# Antibody Fv variants against a TACK group Trm112 family protein

Target, a Trm112 family protein from the TACK group: MKYRDLDVLVCPDCKNFPLKVWVIEKERGAGKTFAGRCEKYCAFYGLSNNLAEIDISTCEECQTYEINVGLLLCEECKRWYPILEGIPILFKAVQRNIKVEREFLRKYGDKLPKEVKVEE

Starting Fv, numbered sequentially along each chain: VH: QVQLVQSGAEVKKPGSSVKVSCKASGGSFSNDFIIWVRQAPGQGLEWMGRIIPNRGITNYAQKFQGRVTITADKSTTTAYMELSSLRSEDTAVYYCARNYSKDGGTLKSDWGQGTLVTVSS VL: DIQMTQSPSTLSASVGDRVTITCRASQSISNYLAWYQQKPGKAPKLLIYKASTLQSGVPSRFSGSGSGTEFTLTISSLQPDDFATYYCQQSYDTPRTFGQGTKLEIK

Modelled complex:
Amino acid sequence: MKYRDLDVLVCPDCKNFPLKVWVIEKERGAGKTFAGRCEKYCAFYGLSNNLAEIDISTCEECQTYEINVGLLLCEECKRWYPILEGIPILFKAVQRNIKVEREFLRKYGDKLPKEVKVEE
Amino acid sequence: QVQLVQSGAEVKKPGSSVKVSCKASGGSFSNDFIIWVRQAPGQGLEWMGRIIPNRGITNYAQKFQGRVTITADKSTTTAYMELSSLRSEDTAVYYCARNYSKDGGTLKSDWGQGTLVTVSS
Amino acid sequence: DIQMTQSPSTLSASVGDRVTITCRASQSISNYLAWYQQKPGKAPKLLIYKASTLQSGVPSRFSGSGSGTEFTLTISSLQPDDFATYYCQQSYDTPRTFGQGTKLEIK
């Protein structure tokens, strides 16, 4: 998953934009594709405004990363979605896999912000 | 309409420091980029540096690295530029500027009135 | 640092003239270029950003073109209010360098 993917992702449950990201593991990819600045949301800096003022070299660096493990958070409805093996698990609440979420929190929970809590 | 109001003119001795303030009104300060530009008498515009107040991220032109410090106070919506080890060549009008975009597309750029800093022995 | 070179340094023209100011970047900056107007004793005023996008409230006689390393500012019919100094600025990377300026004078 790339940081720029958050420029188009909405919360599956409440449709809020943007989703916030908390990165646990990332690595540099070998890719050479550069897609320019984000249009609506810069997840790398956490900014929704003034994207034209972000240096292009920052965007070039940002687009070399692959997020392998992390968490997406909706600030409106407070739901969260794990990122595992570079894939965001964006299921609506009724389709959630409780076992996957519990295992994620067991393995990575100490690396998450204290605001992120297990919900039942 | 966004408005940037800068502190008044200053006269400084060589080797001293100056701190210019830039108070913003009418907008979201923490998401803005506050830019500092100077202009020596009869000369062109020179970009000095900027701050992203929300993140506290600063970038400086290499010429000023080590002498310039740009800060922001989100509670008072005020940015500051401090230039140390002043020389006569630092005599200039110092501007703050604020760039912001509305709805991800339209850029607006607002400038302070300028602050004359005179460095003389 | 990205160097921005304007030409000409000084331009004399009459009301009603069409004028063109050029700006060259030392490397490709895509379309990340702005044009400013400055009158004596005043702060600069943004005219154009992203090479060709006109700022709100700027008269339509101003236009910009170019990409990569070569850019132009055109005023299609000079008015008395247009006699000023013009600066290009790259907005690609830090430091966001300005050109040296073009002074537009009345002939």

All structures and outcomes here are computational predictions, untested by experiment.

## 1. VH F33D

VH F33, in CDR-H1, packed against target L47, N50, E53 and I54. Replacing it with aspartate was predicted to be damaging. The variant had no reliable binding pose, probably because a short, charged side chain covered L47 and I54 poorly and faced the like charge of E53. The starting design remained the reference.

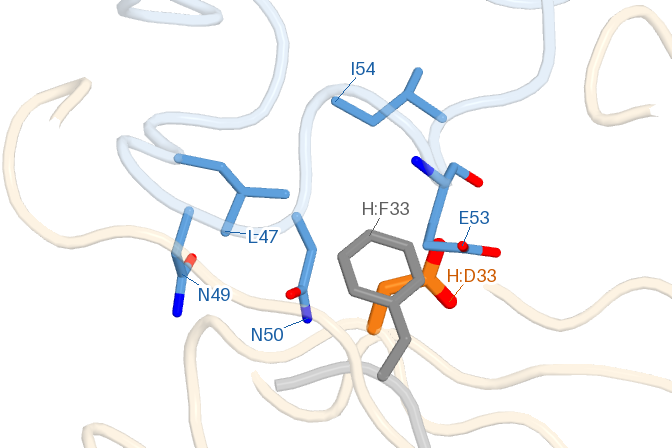
VH F33D near target L47, N50, E53 and I54, with the old side chain gray, the new one orange and the target blue. Throughout, dashed lines are the polar contacts of just the one model drawn; the text goes by what most predictions agree on, which may be fewer bonds.

## 2. VH I52E+R55W

Both CDR-H2 residues lay against target Y45, and VH R55 also hydrogen-bonded to its backbone. The pair was computed to be unfavorable and was dropped. No convincing complex emerged. Charge beside the Y45 ring or loss of the arginine's hydrogen bond could each have been responsible.

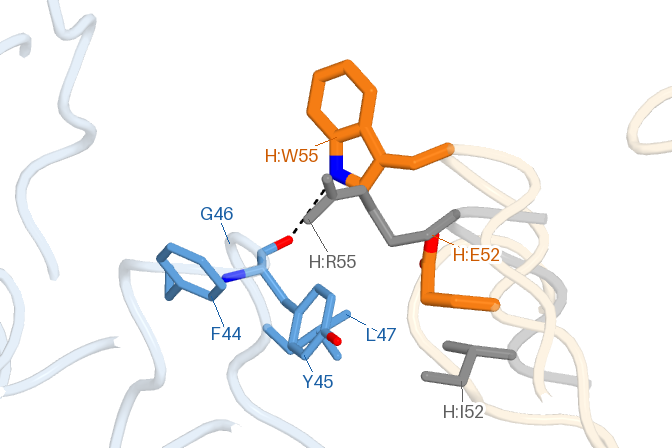
VH I52E+R55W beside target F44, Y45, G46 and L47.

## 3. VL Y92F

In CDR-L3, VL Y92 packed on target I56, shared a backbone hydrogen bond with it, and hydrogen-bonded to target E60. The edit was predicted to be tolerated, with no real gain, so the reference stood. Phenylalanine kept both I56 contacts and lost the E60 bond, suggesting that the hydroxyl contributed little.

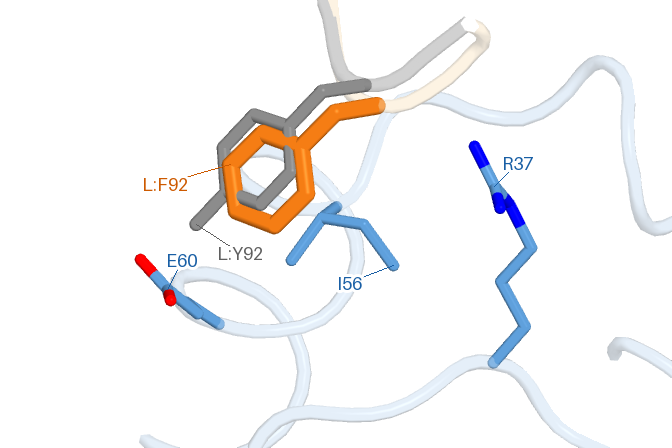
VL Y92F with target R37, I56 and E60.

## 4. VL S91G

VL S91, in CDR-L3, hydrogen-bonded to target R37 through its backbone. Glycine was predicted to be advantageous, and this variant became the reference. The R37 bond persisted, while VH R50 lost its salt bridge to target D55. These contacts did not explain the gain, though removing the side chain may have let the loop settle more easily.

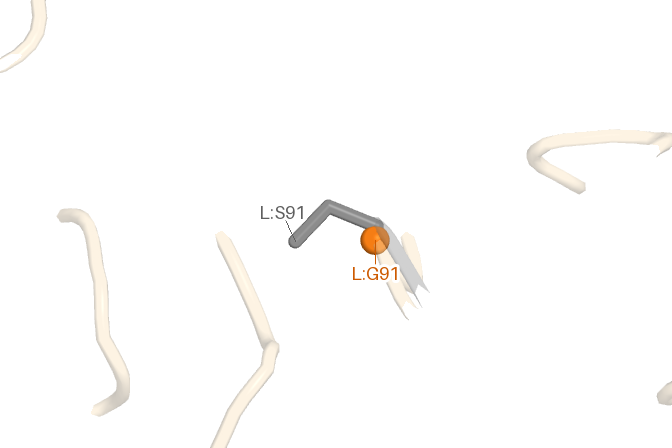
VL S91G, with no target residue close enough to be drawn.

## 5. VH S101L + VL R96Y

The backbone of VH S101, in CDR-H3, hydrogen-bonded to target N50. VL R96, in CDR-L3, sat near target R37, formed salt bridges with target E53 and D55, and bonded to the E53 backbone. Together the edits were expected to hurt badly and were discarded. The pose became uncertain. Tyrosine could not replace the salt bridges, but leucine may also have crowded CDR-H3.

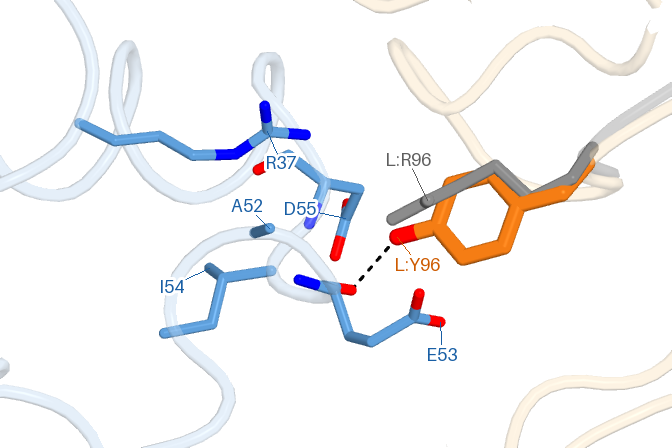
VL R96Y among target R37, E53, I54 and D55.

## 6. VH N31K + VL D93P

VH N31, in CDR-H1, made a backbone hydrogen bond to target N50. VL D93, in CDR-L3, lay against target D55 despite their like charges, and hydrogen-bonded to the target's I56 backbone and S57. The combination was computed to be strongly unfavorable and was set aside. No dependable pose was found. Proline would have removed the side-chain hydrogen bonds and constrained the loop, although lysine's share was unknown.

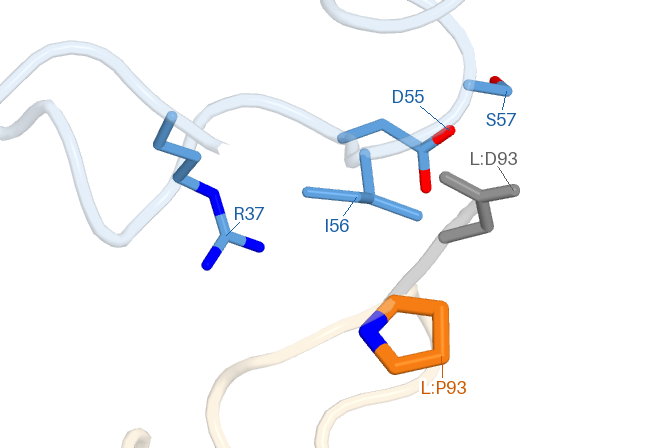
VL D93P next to target D55, I56 and S57.

## 7. VH D32Y

VH D32, in CDR-H1, only grazed target N50. Tyrosine was predicted to be damaging, leaving the reference unchanged. The ring packed on N50 and VH R50 regained its salt bridge to target D55, while VL D93 stopped packing on D55. The added contacts brought no benefit, and the cause of the decline was unclear.

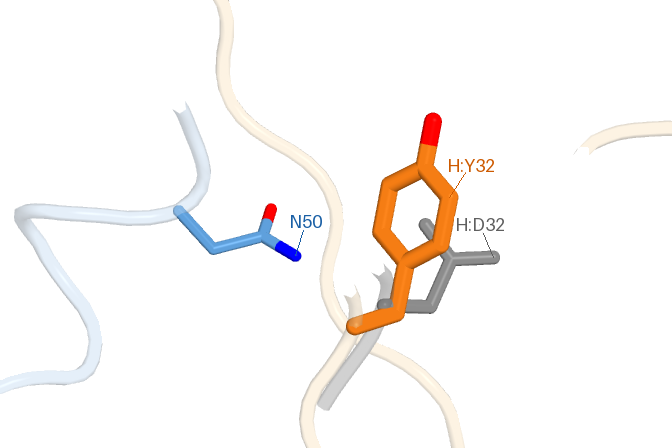
VH D32Y beside target N50.

## 8. VH F33Y

In the reference, VH F33 rested on target L47, N50 and E53. Adding a hydroxyl was expected to hurt severely, so phenylalanine stayed. The variant could not be placed reliably. Together with VH F33D, this suggested a snug site with little tolerance for a polar group.

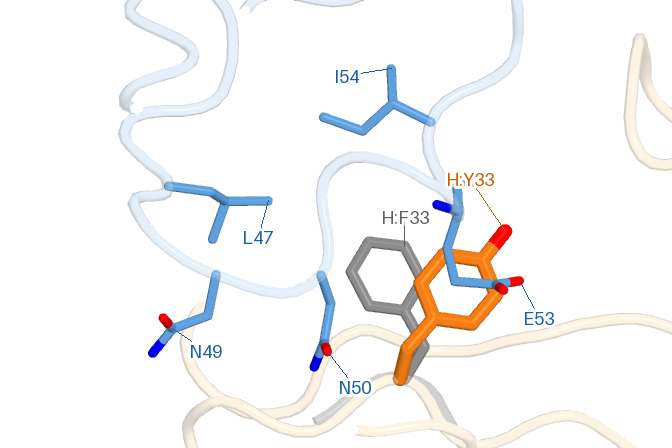
VH F33Y laid onto the earlier design's pose, near target L47, N50, E53 and I54.

## 9. VH N99G

VH N99, in CDR-H3, packed against and hydrogen-bonded to the helical target residue E53. The computed effect of glycine was highly unfavorable, and the edit was rejected. No credible pose remained, plausibly because glycine removed a partner for E53 and loosened the loop.

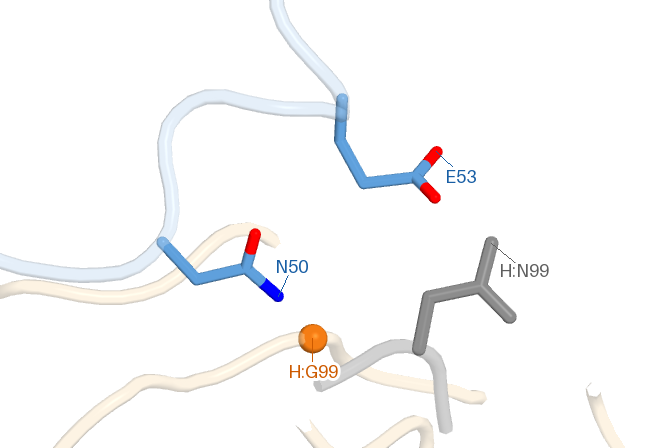
VH N99G with target N50 and E53.

## 10. VH I57M + VL D93M

VH I57, in CDR-H2, leaned on target Y45, while VL D93 contacted target D55 and hydrogen-bonded to target I56 and S57. The two methionines were predicted to be very damaging and were not kept. The binding mode was unresolved. Losing the aspartate's hydrogen bonds was one possible cause, and a more flexible side chain against Y45 was another.

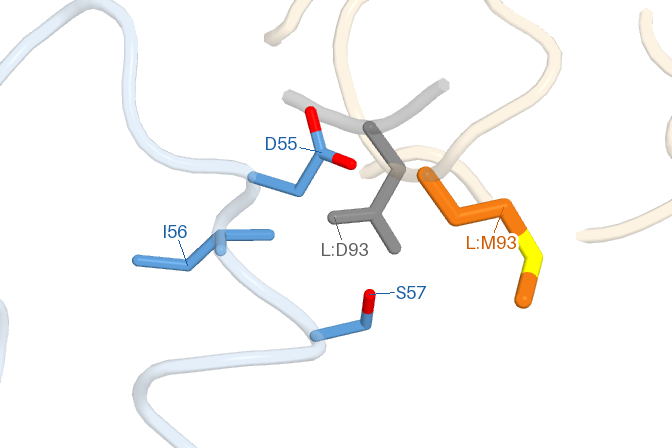
VL D93M by target D55, I56 and S57.

## 11. VH N31L+S101T

VH N31 and S101 both reached target N50 through backbone hydrogen bonds. This variant was computed to be far less favorable than the reference, which was retained. It gave no trustworthy pose. Either branched side chain might have displaced the backbone around N50.

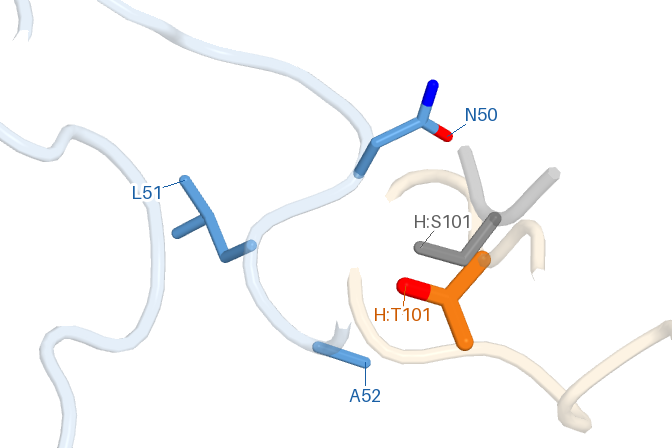
VH S101T near target N50, L51 and A52.

## 12. VL Y32F+Y92R

VL Y32, in CDR-L1, packed on target R37 and I56. VL Y92 held target I56 through packing and a backbone hydrogen bond. The pair was expected to help and became the new reference. Those contacts all survived, VL R92 formed a salt bridge with target E60, and VL T94 gained packing on target D55. The new charge pair was a plausible reason, though neither edit was tested alone.

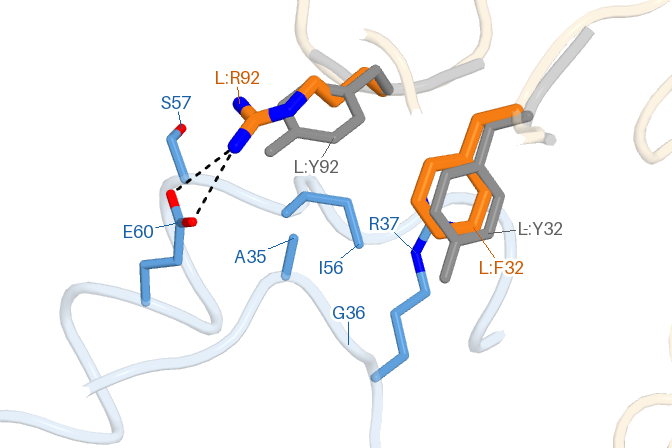
VL Y32F+Y92R with target R37, I56, S57 and E60.

## 13. VH Y100L

VH Y100, in CDR-H3, lay against target N49. Leucine was computed to be favorable and was carried forward. It merely brushed target N50, but VH F33 regained packing on target I54 and VH R55 added a hydrogen bond to the target's F44 backbone. The smaller residue may have allowed neighboring loops to seat better.

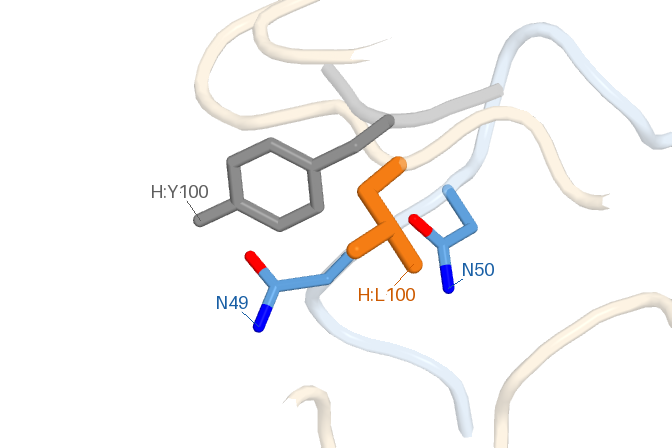
VH Y100L beside target N49 and N50.

## 14. VH R50L + VL R96E

VH R50, in CDR-H2, and VL R96 each bonded to the target's E53 backbone and formed a salt bridge with target D55. VL R96 also paired with the E53 side chain. Replacing both was predicted to be severely damaging, and the reference was kept. No reliable complex was modelled, probably because this acidic patch lost both positive partners and faced an extra negative charge.

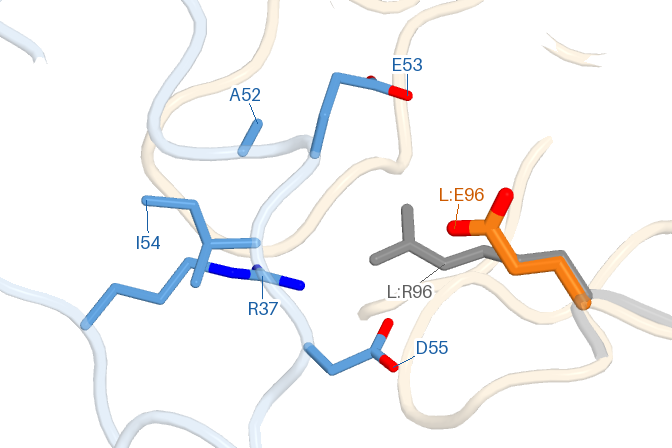
VL R96E laid onto the earlier design's pose, near target R37, E53 and D55.

## 15. VH N31T+I52L

VH N31 touched target L47 and made its backbone bond to target N50, while VH I52 packed on target Y45. The edits were predicted to be advantageous, and the variant took over as the reference. Threonine preserved both contacts, and leucine reached L47 as well as Y45. VH F33 exchanged its N50 contact for one with Y45. Fuller nonpolar coverage of this target loop may have explained the gain, which could not be assigned to either edit.

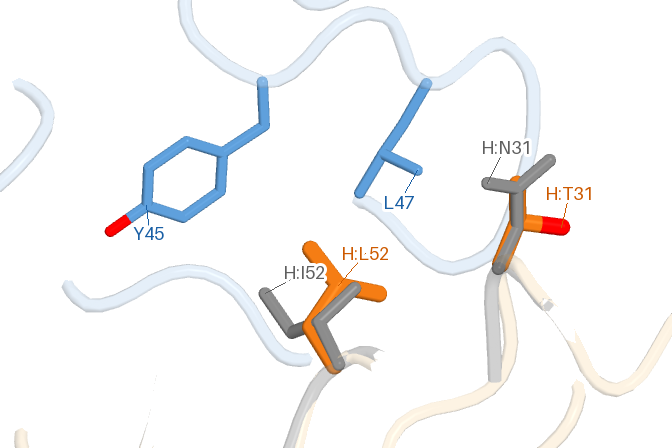
VH N31T+I52L against target Y45 and L47.

## 16. VL G91L

VL G91 hydrogen-bonded to target R37 through its backbone. Leucine was expected to hurt, so glycine was retained. The new residue made only marginal contact with R37, and VL F32 lost its packing there, although VH S28 and T31 gained hydrogen bonds to target N49. As glycine had also outperformed serine, side-chain bulk here probably disturbed the fit around R37.

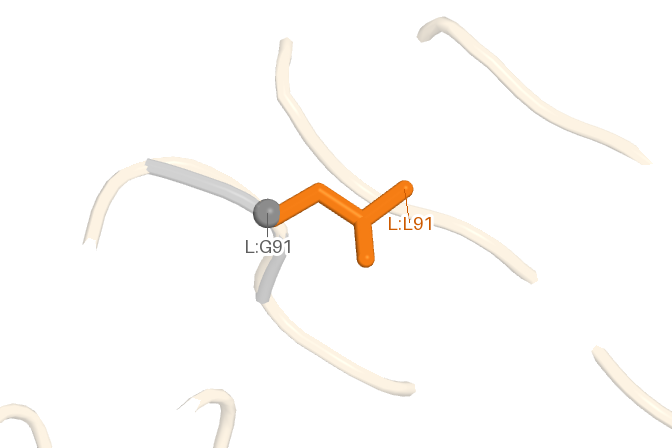
VL G91L, with no target residue near enough to be shown.

## 17. VH L100S + VL D93R

VH L100 scarcely contacted target N50. VL D93 still sat against target D55 and hydrogen-bonded to target I56 and S57. The pair was computed to be markedly unfavorable and was not adopted. No well-defined pose was obtained, even though the like-charge pairing with D55 was gone. Arginine may have disrupted the aspartate's hydrogen bonds, or serine may have destabilized CDR-H3.

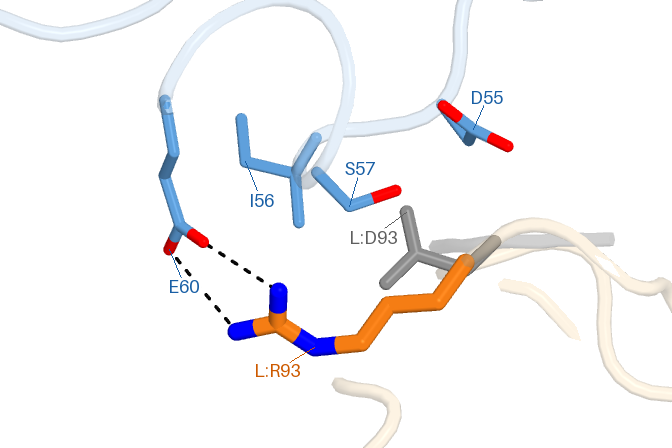
VL D93R with target D55, I56, S57 and E60.

## The best design and what the target wants

Variant 15 was the best overall, carrying VH N31T+I52L+Y100L and VL Y32F+S91G+Y92R. It was predicted to be far more favorable than the start, with a confidently modelled interface.

Its sequence: VH: QVQLVQSGAEVKKPGSSVKVSCKASGGSFSTDFIIWVRQAPGQGLEWMGRILPNRGITNYAQKFQGRVTITADKSTTTAYMELSSLRSEDTAVYYCARNLSKDGGTLKSDWGQGTLVTVSS VL: DIQMTQSPSTLSASVGDRVTITCRASQSISNFLAWYQQKPGKAPKLLIYKASTLQSGVPSRFSGSGSGTEFTLTISSLQPDDFATYYCQQGRDTPRTFGQGTKLEIK

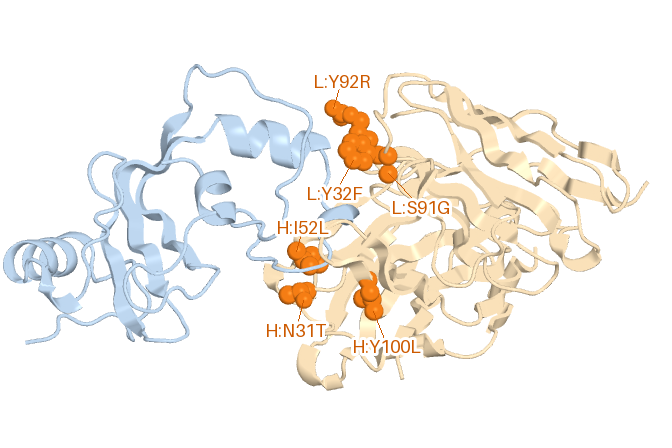
The whole final complex, with the target pale blue, the binder pale orange and side chains that differ from the start as orange spheres.

The predictions favored nonpolar cover for target Y45, L47 and I54, supplied between them by VH F33, L52 and I57, with VH R55 bonding to the target's F44 and Y45 backbone. Phenylalanine at VH 33 was preferred to both aspartate and tyrosine. Target N50 was held by the backbones of VH T31 and S101 and by VH D32.

On the acidic surface, the favored arrangement placed VH R50 and VL R96 at target E53 and D55, the amide of VH N99 at E53, and VL R92 at target E60. VH D103 paired with target K40. Around target R37 and I56, the predictions favored an aromatic ring at VL 32 and glycine at VL 91. At VH 100, leucine was preferred to tyrosine.

The predictions argued against bulk at VH 32 or VL 91 and glycine at VH 99. Every variant that replaced VH R50, VH S101, VL D93 or VL R96 also fared much worse, though always with a second edit present. With that caveat, they favored keeping those residues, including VL D93, whose hydrogen bonds to target I56 and S57 may outweigh its like charge beside target D55.